The target was a Complex 1 LYR protein domain-containing protein from Pleosporaceae, possibly just one domain of it: MARLSGLQKDVLSFYRQCLRAVRQKPTETQANFRDFIRSQFHKHRDVGKKDFGTIEYLLRRGRNQLESWSEPGIRDIHR

The starting binder was an antibody Fv: VH: QVQLQQSGTELKKPGASVKISCKATGYTFTDSTMEWIKQRPGHGLEWIGEILAEYGLTNYNENFKGKATFTANTSSNTVYMQLSSLTSEDSAVYYCARAIGGLYITYWGQGTLVTVSA VL: DIVMTQSQKFMSTSVGDRVSVTCKASQNVYDYLAWYQEKPGQSPKTLIYSATKRFSGVPDRFTGSASGTDFTLTITNVQSEDLAEYFCQQFDGDTLTFGGGTKLEIK

The site was mostly helical and rich in positive charge. One stretch of the target presented Q8, K9, S13, R16, R20 and R23 alongside the hydrophobic V11, L12, Y15 and L19. Another supplied R34, R38, F41 and H42, with R45 and K49 in a loop beyond.

Binder residues are marked VH or VL and numbered sequentially along each chain, without an antibody numbering scheme; unmarked residues belong to the target. Every structure and outcome here was computed, and none was measured. Each trial edited the template, meaning the best design up to that point.

Trial 1 made the edit VH L57Q. Its predicted effect on binding, relative to the template, was a large reduction. The leucine, in CDR-H2, had rested against V11. The variant could not be placed reliably on the target, so its contacts were unknown, but a polar amide is plausibly a poor partner for valine.

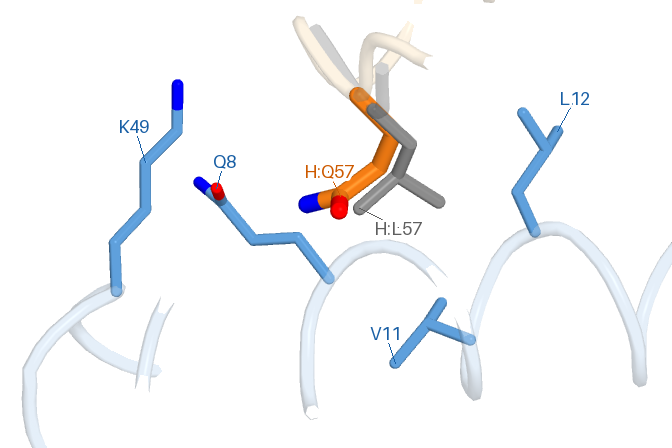
VH L57Q is shown with target Q8, V11, L12 and K49, the old side chain in gray, the new one in orange and target residues in blue. The close-ups each come from a single predicted structure, whose polar contacts are dashed; the discussion ignores those that don't recur across predictions.

Trial 2 tested VL D94T, and the computed verdict was reduced binding. This CDR-L3 aspartate had lain against K9, forming a salt bridge with it and a hydrogen bond with S13. No dependable complex emerged for the variant. Threonine can hydrogen-bond but has no charge, so losing the ion pair was the likely cost.

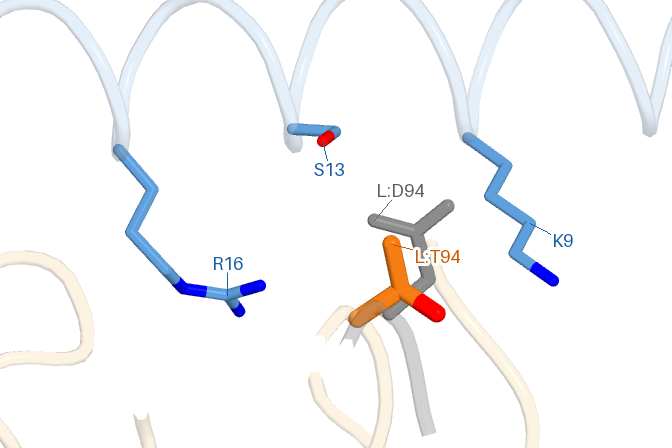
VL D94T is shown with target K9, S13 and R16.

In trial 3, after VH N59P, predicted binding was far worse than the template's. The asparagine had leaned on K9, and the variant's position on the target was uncertain. Proline removes a backbone NH and restricts the chain, which may have disturbed the neighbouring VH T58 and its hydrogen bonds to Q8.

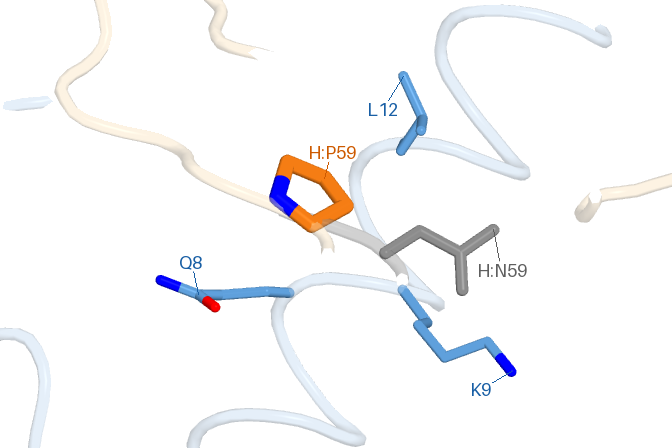
VH N59P is shown with target Q8, K9 and L12.

When trial 4 put VH L57T + VH N59S into the binder, predicted affinity fell. The original residues had touched V11 and K9, respectively, and no trustworthy arrangement was found for their replacements. Both new side chains are shorter and may have fallen short of those partners, though their effects could not be separated.

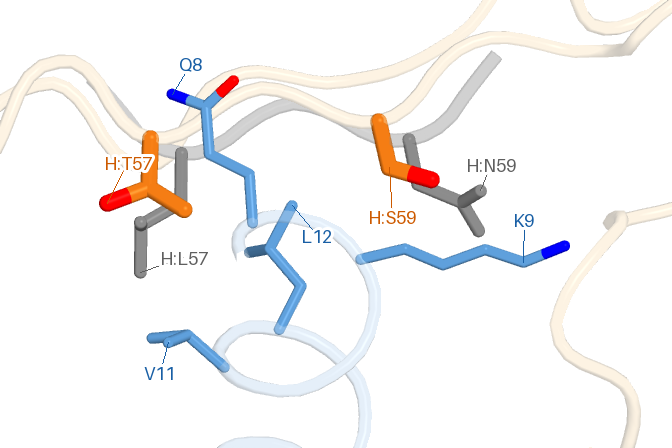
VH L57T + VH N59S is shown with target Q8, K9, V11 and L12.

Trial 5 combined VH L52F + VL Y32A, which reduced modelled binding sharply. VH L52 had nestled against L12 and Y15, while VL Y32 in CDR-L1 had lain against R20. The variant's contacts could not be established. A rigid ring might have crowded the first spot, and alanine might have left the arginine uncovered.

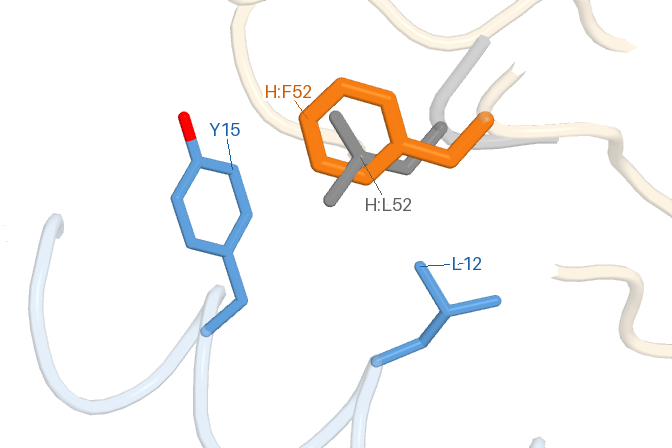
VH L52F is shown with target L12 and Y15.

For trial 6, VH L52H, the predicted verdict was weaker binding. No reliable complex was obtained, but this time the change at VH 52 stood alone. A flat, polar imidazole probably suited the hydrophobic surface of L12 and Y15 less well than leucine had.

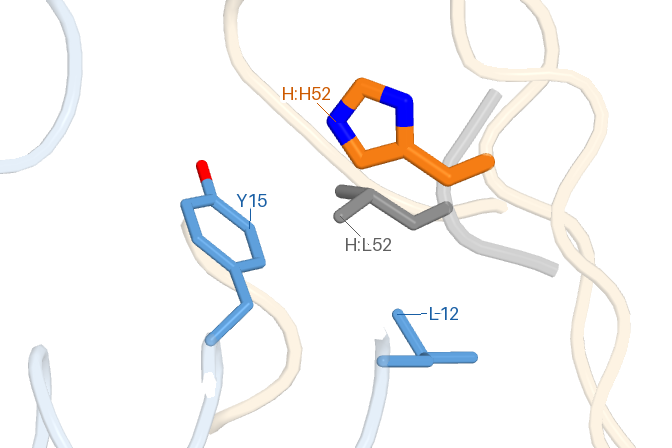
VH L52H is shown with target L12 and Y15.

With VH W52 introduced in trial 7, the edit VH L52W, computed binding was worse than the template's. Its placement was again unresolved. Tryptophan offers ample nonpolar surface, so the result suggested that shape mattered against L12 and Y15, and that hydrophobicity alone was insufficient.

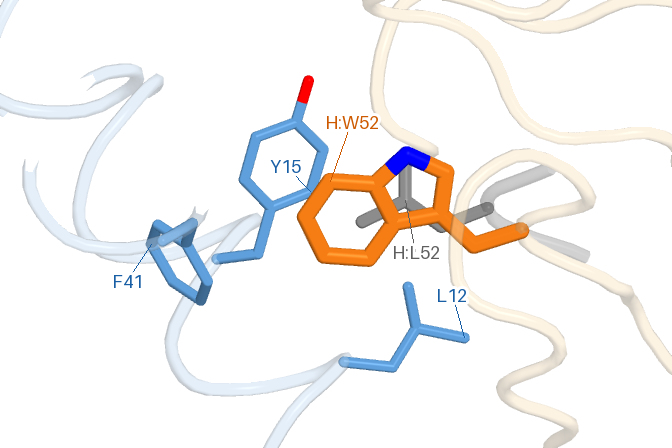
VH L52W is shown with target L12, Y15 and F41.

When VH L52R + VH N59Y went in for trial 8, predicted affinity dropped steeply, and the model settled on no convincing complex. Arginine brought positive charge to the position facing L12 and Y15, on an already basic target. Tyrosine added bulk where asparagine had met K9. Either could have been responsible.

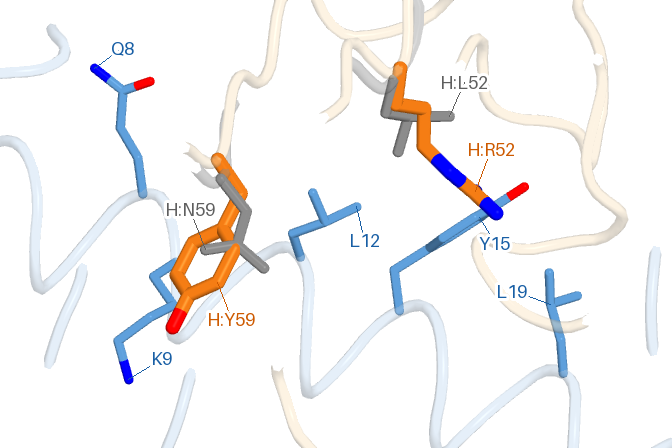
VH L52R + VH N59Y, laid onto the template's bound position, is shown with target Q8, K9, L12, Y15 and L19.

Trial 9 made the edit VL L96H, and its predicted effect was to improve binding. The CDR-L3 leucine had only grazed R16, whereas the histidine formed a hydrogen bond with it. Neutral histidine can accept such a bond from arginine, so a polar partner apparently made better use of this position. The edit joined the template.

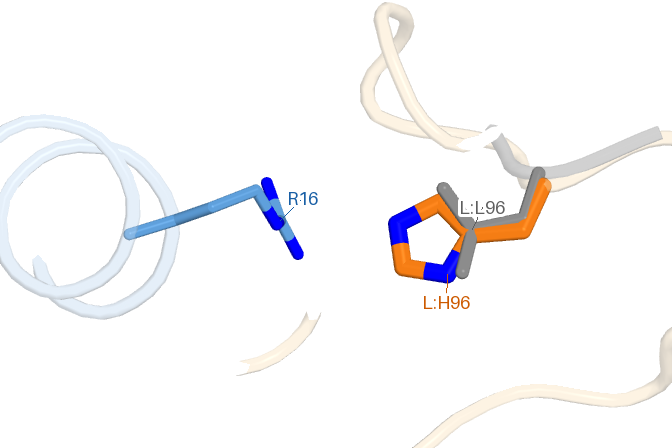
VL L96H is shown with target R16.

Trial 10 paired VH L52F + VH L103N, and the computed verdict was greatly reduced binding. Besides altering the contact with L12 and Y15, it replaced a CDR-H3 leucine that had rested on R20 and R23. The new contacts could not be determined. Both variants carrying VH L52F had now fared very poorly, but each included another edit, so phenylalanine could not be singled out.

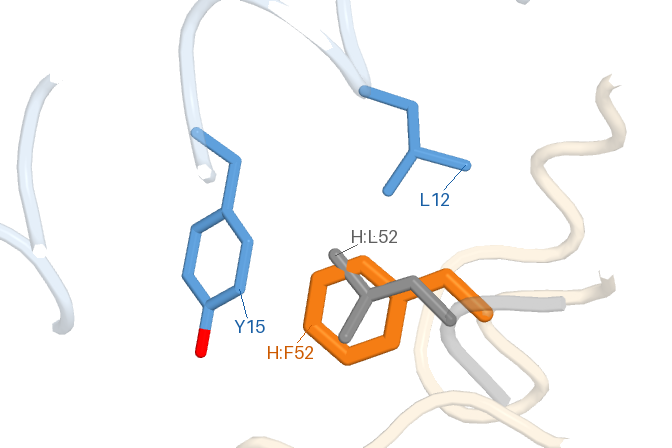
VH L52F is shown with target L12 and Y15.

After VH Y55F + VH G101I in trial 11, modelled binding was better than the template's. The tyrosine had touched F41, H42 and R45 and hydrogen-bonded to H42. Phenylalanine gave up that bond and R45, kept against F41 and H42, and reached Y15. In CDR-H3, glycine had scarcely brushed R16 and L19, while isoleucine sat against Y15 and R16.

Elsewhere, VH D31 gained contact with L19, the VH G102 backbone gained a hydrogen bond to R20, and VH L103 lost touch with R20. Fuller nonpolar coverage around Y15 was a reasonable explanation, though neither edit could claim it alone. Both were carried forward.

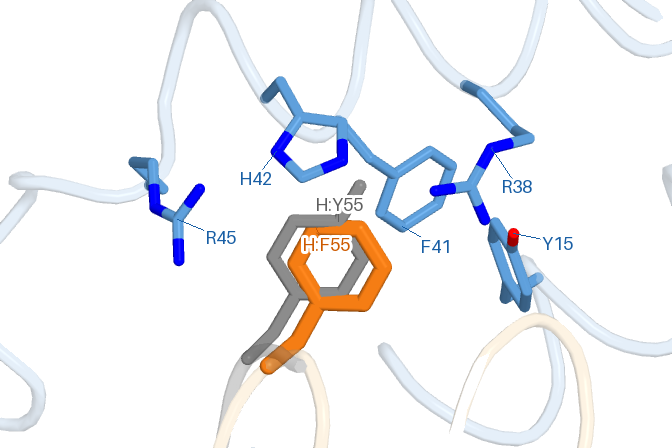
VH Y55F is shown with target Y15, R38, F41, H42 and R45.

When trial 12 introduced VH Y104P + VL Y30G, predicted affinity rose. Neither position, in CDR-H3 and CDR-L1 respectively, touched the target consistently before or after. Hydrogen bonds were actually lost, from the VH G102 backbone to R20 and from VL D94 to S13. The contacts therefore did not explain the gain, although proline and glycine might have altered loop shape. Both edits entered the template.

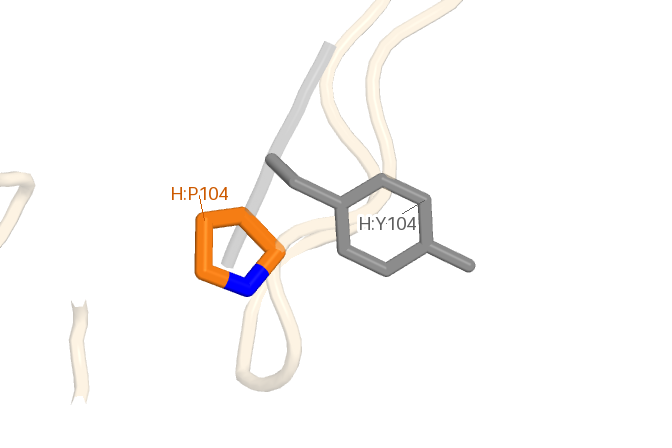
VH Y104P is shown, with no target residue near enough to be drawn.

Trial 13 tried VH E50Q, which lowered predicted binding. The glutamate had touched L12 and formed a salt bridge with R16. Glutamine kept the L12 contact but offered R16 only a neutral hydrogen bond. VH I101 gained contact with L12 and a backbone hydrogen bond to R23, and VH G102 regained its bond to R20, yet these did not compensate. Since the two side chains are nearly the same shape, the charge was probably what counted.

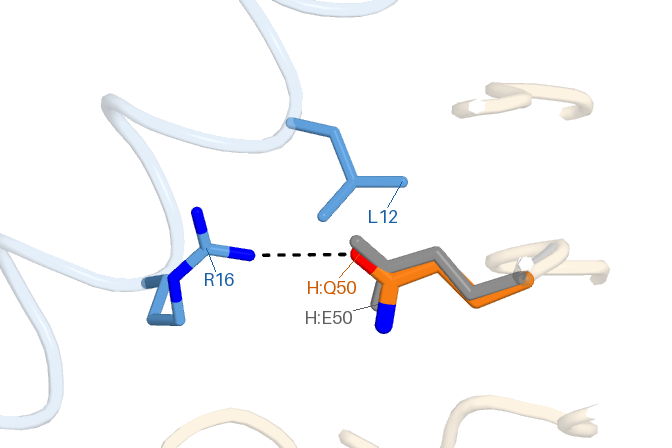
VH E50Q is shown with target L12 and R16.

For VH A53P + VL K53N in trial 14, the computed verdict was essentially unchanged binding. Neither position held a lasting contact with the target in the template or the variant. The lysine had been near R23 in the starting design, but removing its like charge in this pairing brought no evident benefit. The template stayed as it was.

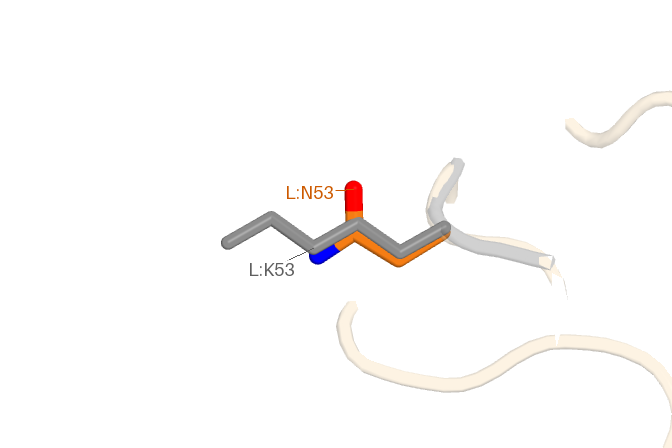
VL K53N is shown, with no target residue near enough to be drawn.

Following VH N59W in trial 15, predicted binding was far below the template's. Tryptophan kept the contact with K9 and added S5, so the contacts alone did not explain the loss. With proline, serine and tyrosine also appearing in poorer variants, the position seemed to suit asparagine's particular size and polarity.

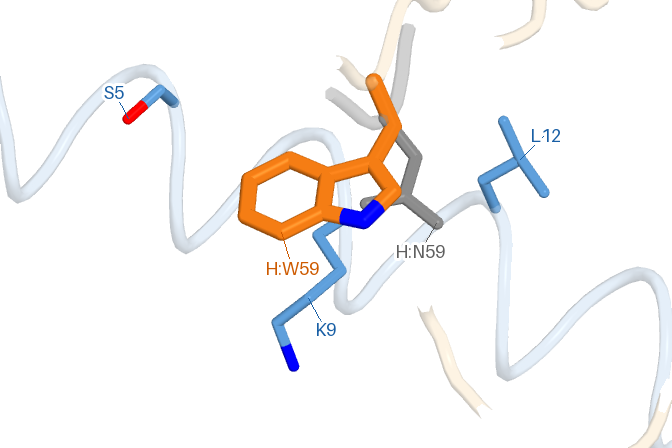
VH N59W is shown with target S5, K9 and L12.

When trial 16 put in VH F55Y + VH L57I, modelled affinity declined. The restored tyrosine left Y15 and returned to R45. Leucine, which by now touched both V11 and L12, gave way to an isoleucine that met Q8 instead. A hydrogen bond from VH T58 to Q8 and the salt bridge from VL D94 to K9 also disappeared. Both edits withdrew from the hydrophobic patch, so either or both may have contributed.

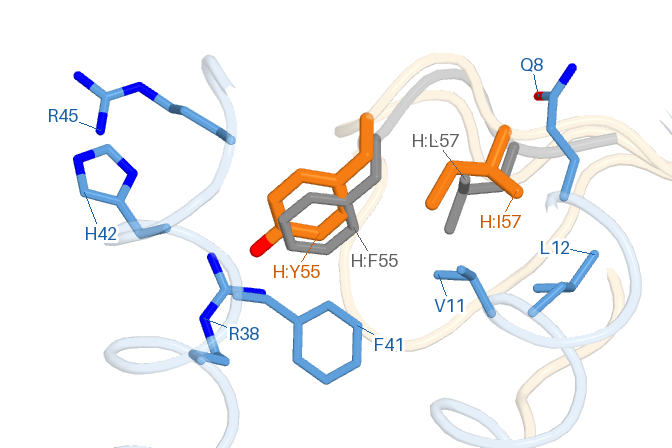
VH F55Y + VH L57I is shown with target Q8, V11, L12, R38, F41, H42 and R45.

Trial 17 combined VH D31E + VH L52T, and the predicted effect was reduced binding. In the template, the CDR-H1 aspartate hydrogen-bonded to Y15, touched L19 and R34, and formed salt bridges with R34 and R38. The longer glutamate still touched L19, R34 and R38, but lost the Y15 bond and the R38 salt bridge. Threonine kept L12 and no longer reached Y15. Each edit thus gave up a hold on Y15, a plausible shared cause.

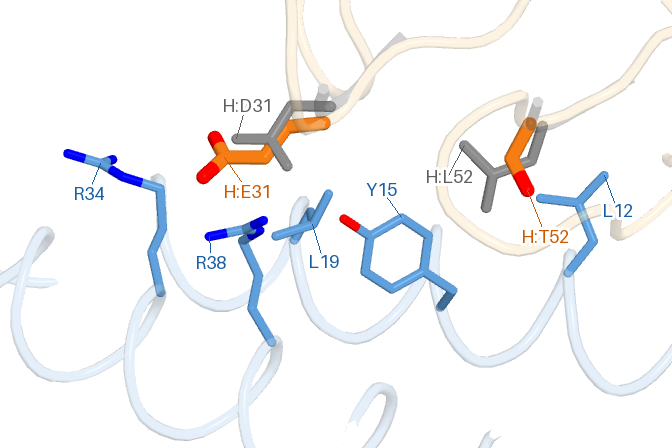
VH D31E + VH L52T is shown with target L12, Y15, L19, R34 and R38.

Trial 18 tested VH E54D, and the computed verdict was weaker binding. Glutamate had formed a salt bridge with R38 while lying against H42 and hydrogen-bonding to it. Aspartate, one methylene shorter, kept the salt bridge but lost H42. Here the position appeared to need reach as well as charge.

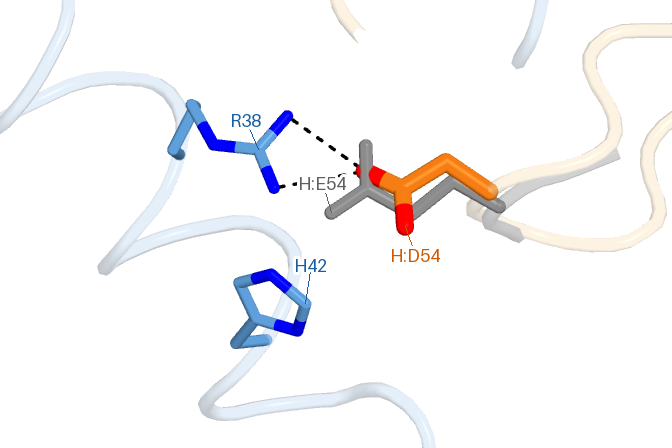
VH E54D is shown with target R38 and H42.

The best design overall was the one from trial 12, carrying VH Y55F + VH G101I + VH Y104P + VL Y30G + VL L96H. It was predicted to bind far better than the start, with moderate confidence in the modelled interface.

Its sequences were: VH: QVQLQQSGTELKKPGASVKISCKATGYTFTDSTMEWIKQRPGHGLEWIGEILAEFGLTNYNENFKGKATFTANTSSNTVYMQLSSLTSEDSAVYYCARAIIGLPITYWGQGTLVTVSA VL: DIVMTQSQKFMSTSVGDRVSVTCKASQNVGDYLAWYQEKPGQSPKTLIYSATKRFSGVPDRFTGSASGTDFTLTITNVQSEDLAEYFCQQFDGDTHTFGGGTKLEIK

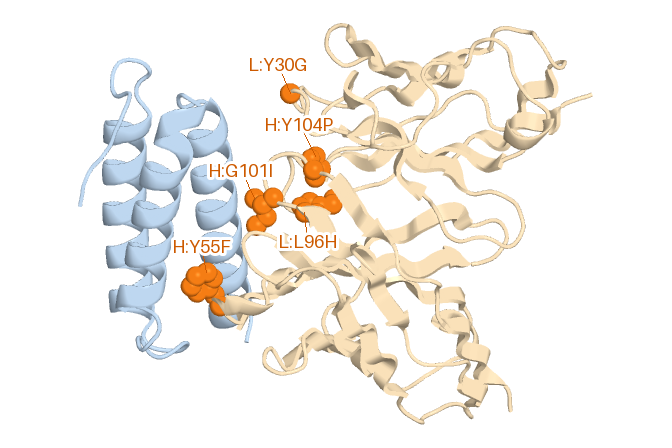
The whole final complex is shown with the target in pale blue, the binder in pale orange and the side chains that differ from the start as orange spheres.

For this target, the predictions favored a closely fitted hydrophobic centre. Leucines at VH 52 and VH 57 covered V11, L12 and Y15. Phenylalanine at VH 55 met Y15, F41 and H42, and isoleucine at VH 101 met Y15, R16 and L19, these two having been favored as a pair.

Around that centre, the predictions favored acids of the appropriate length facing the target's basic residues: VH E50 at R16, VH E54 at R38 and H42, and VL D94 at K9. VH D31 at R34 and R38, and VL D92 at R20, fitted the same pattern, though neither was tested alone. Asparagine was preferred at VH 59, as was histidine at VL 96, although its hydrogen bond to R16 was not among the final model's contacts. VH T58 held Q8, VL Y32 covered R20 and VH L103 covered R23. VH P104 + VL G30 helped together without steady contact.

The changes to avoid, by these predictions, were polar, aromatic or β-branched replacements for the central leucines, proline or a large ring at VH 59, neutralizing VH E50 or VL D94, and shortening VH E54.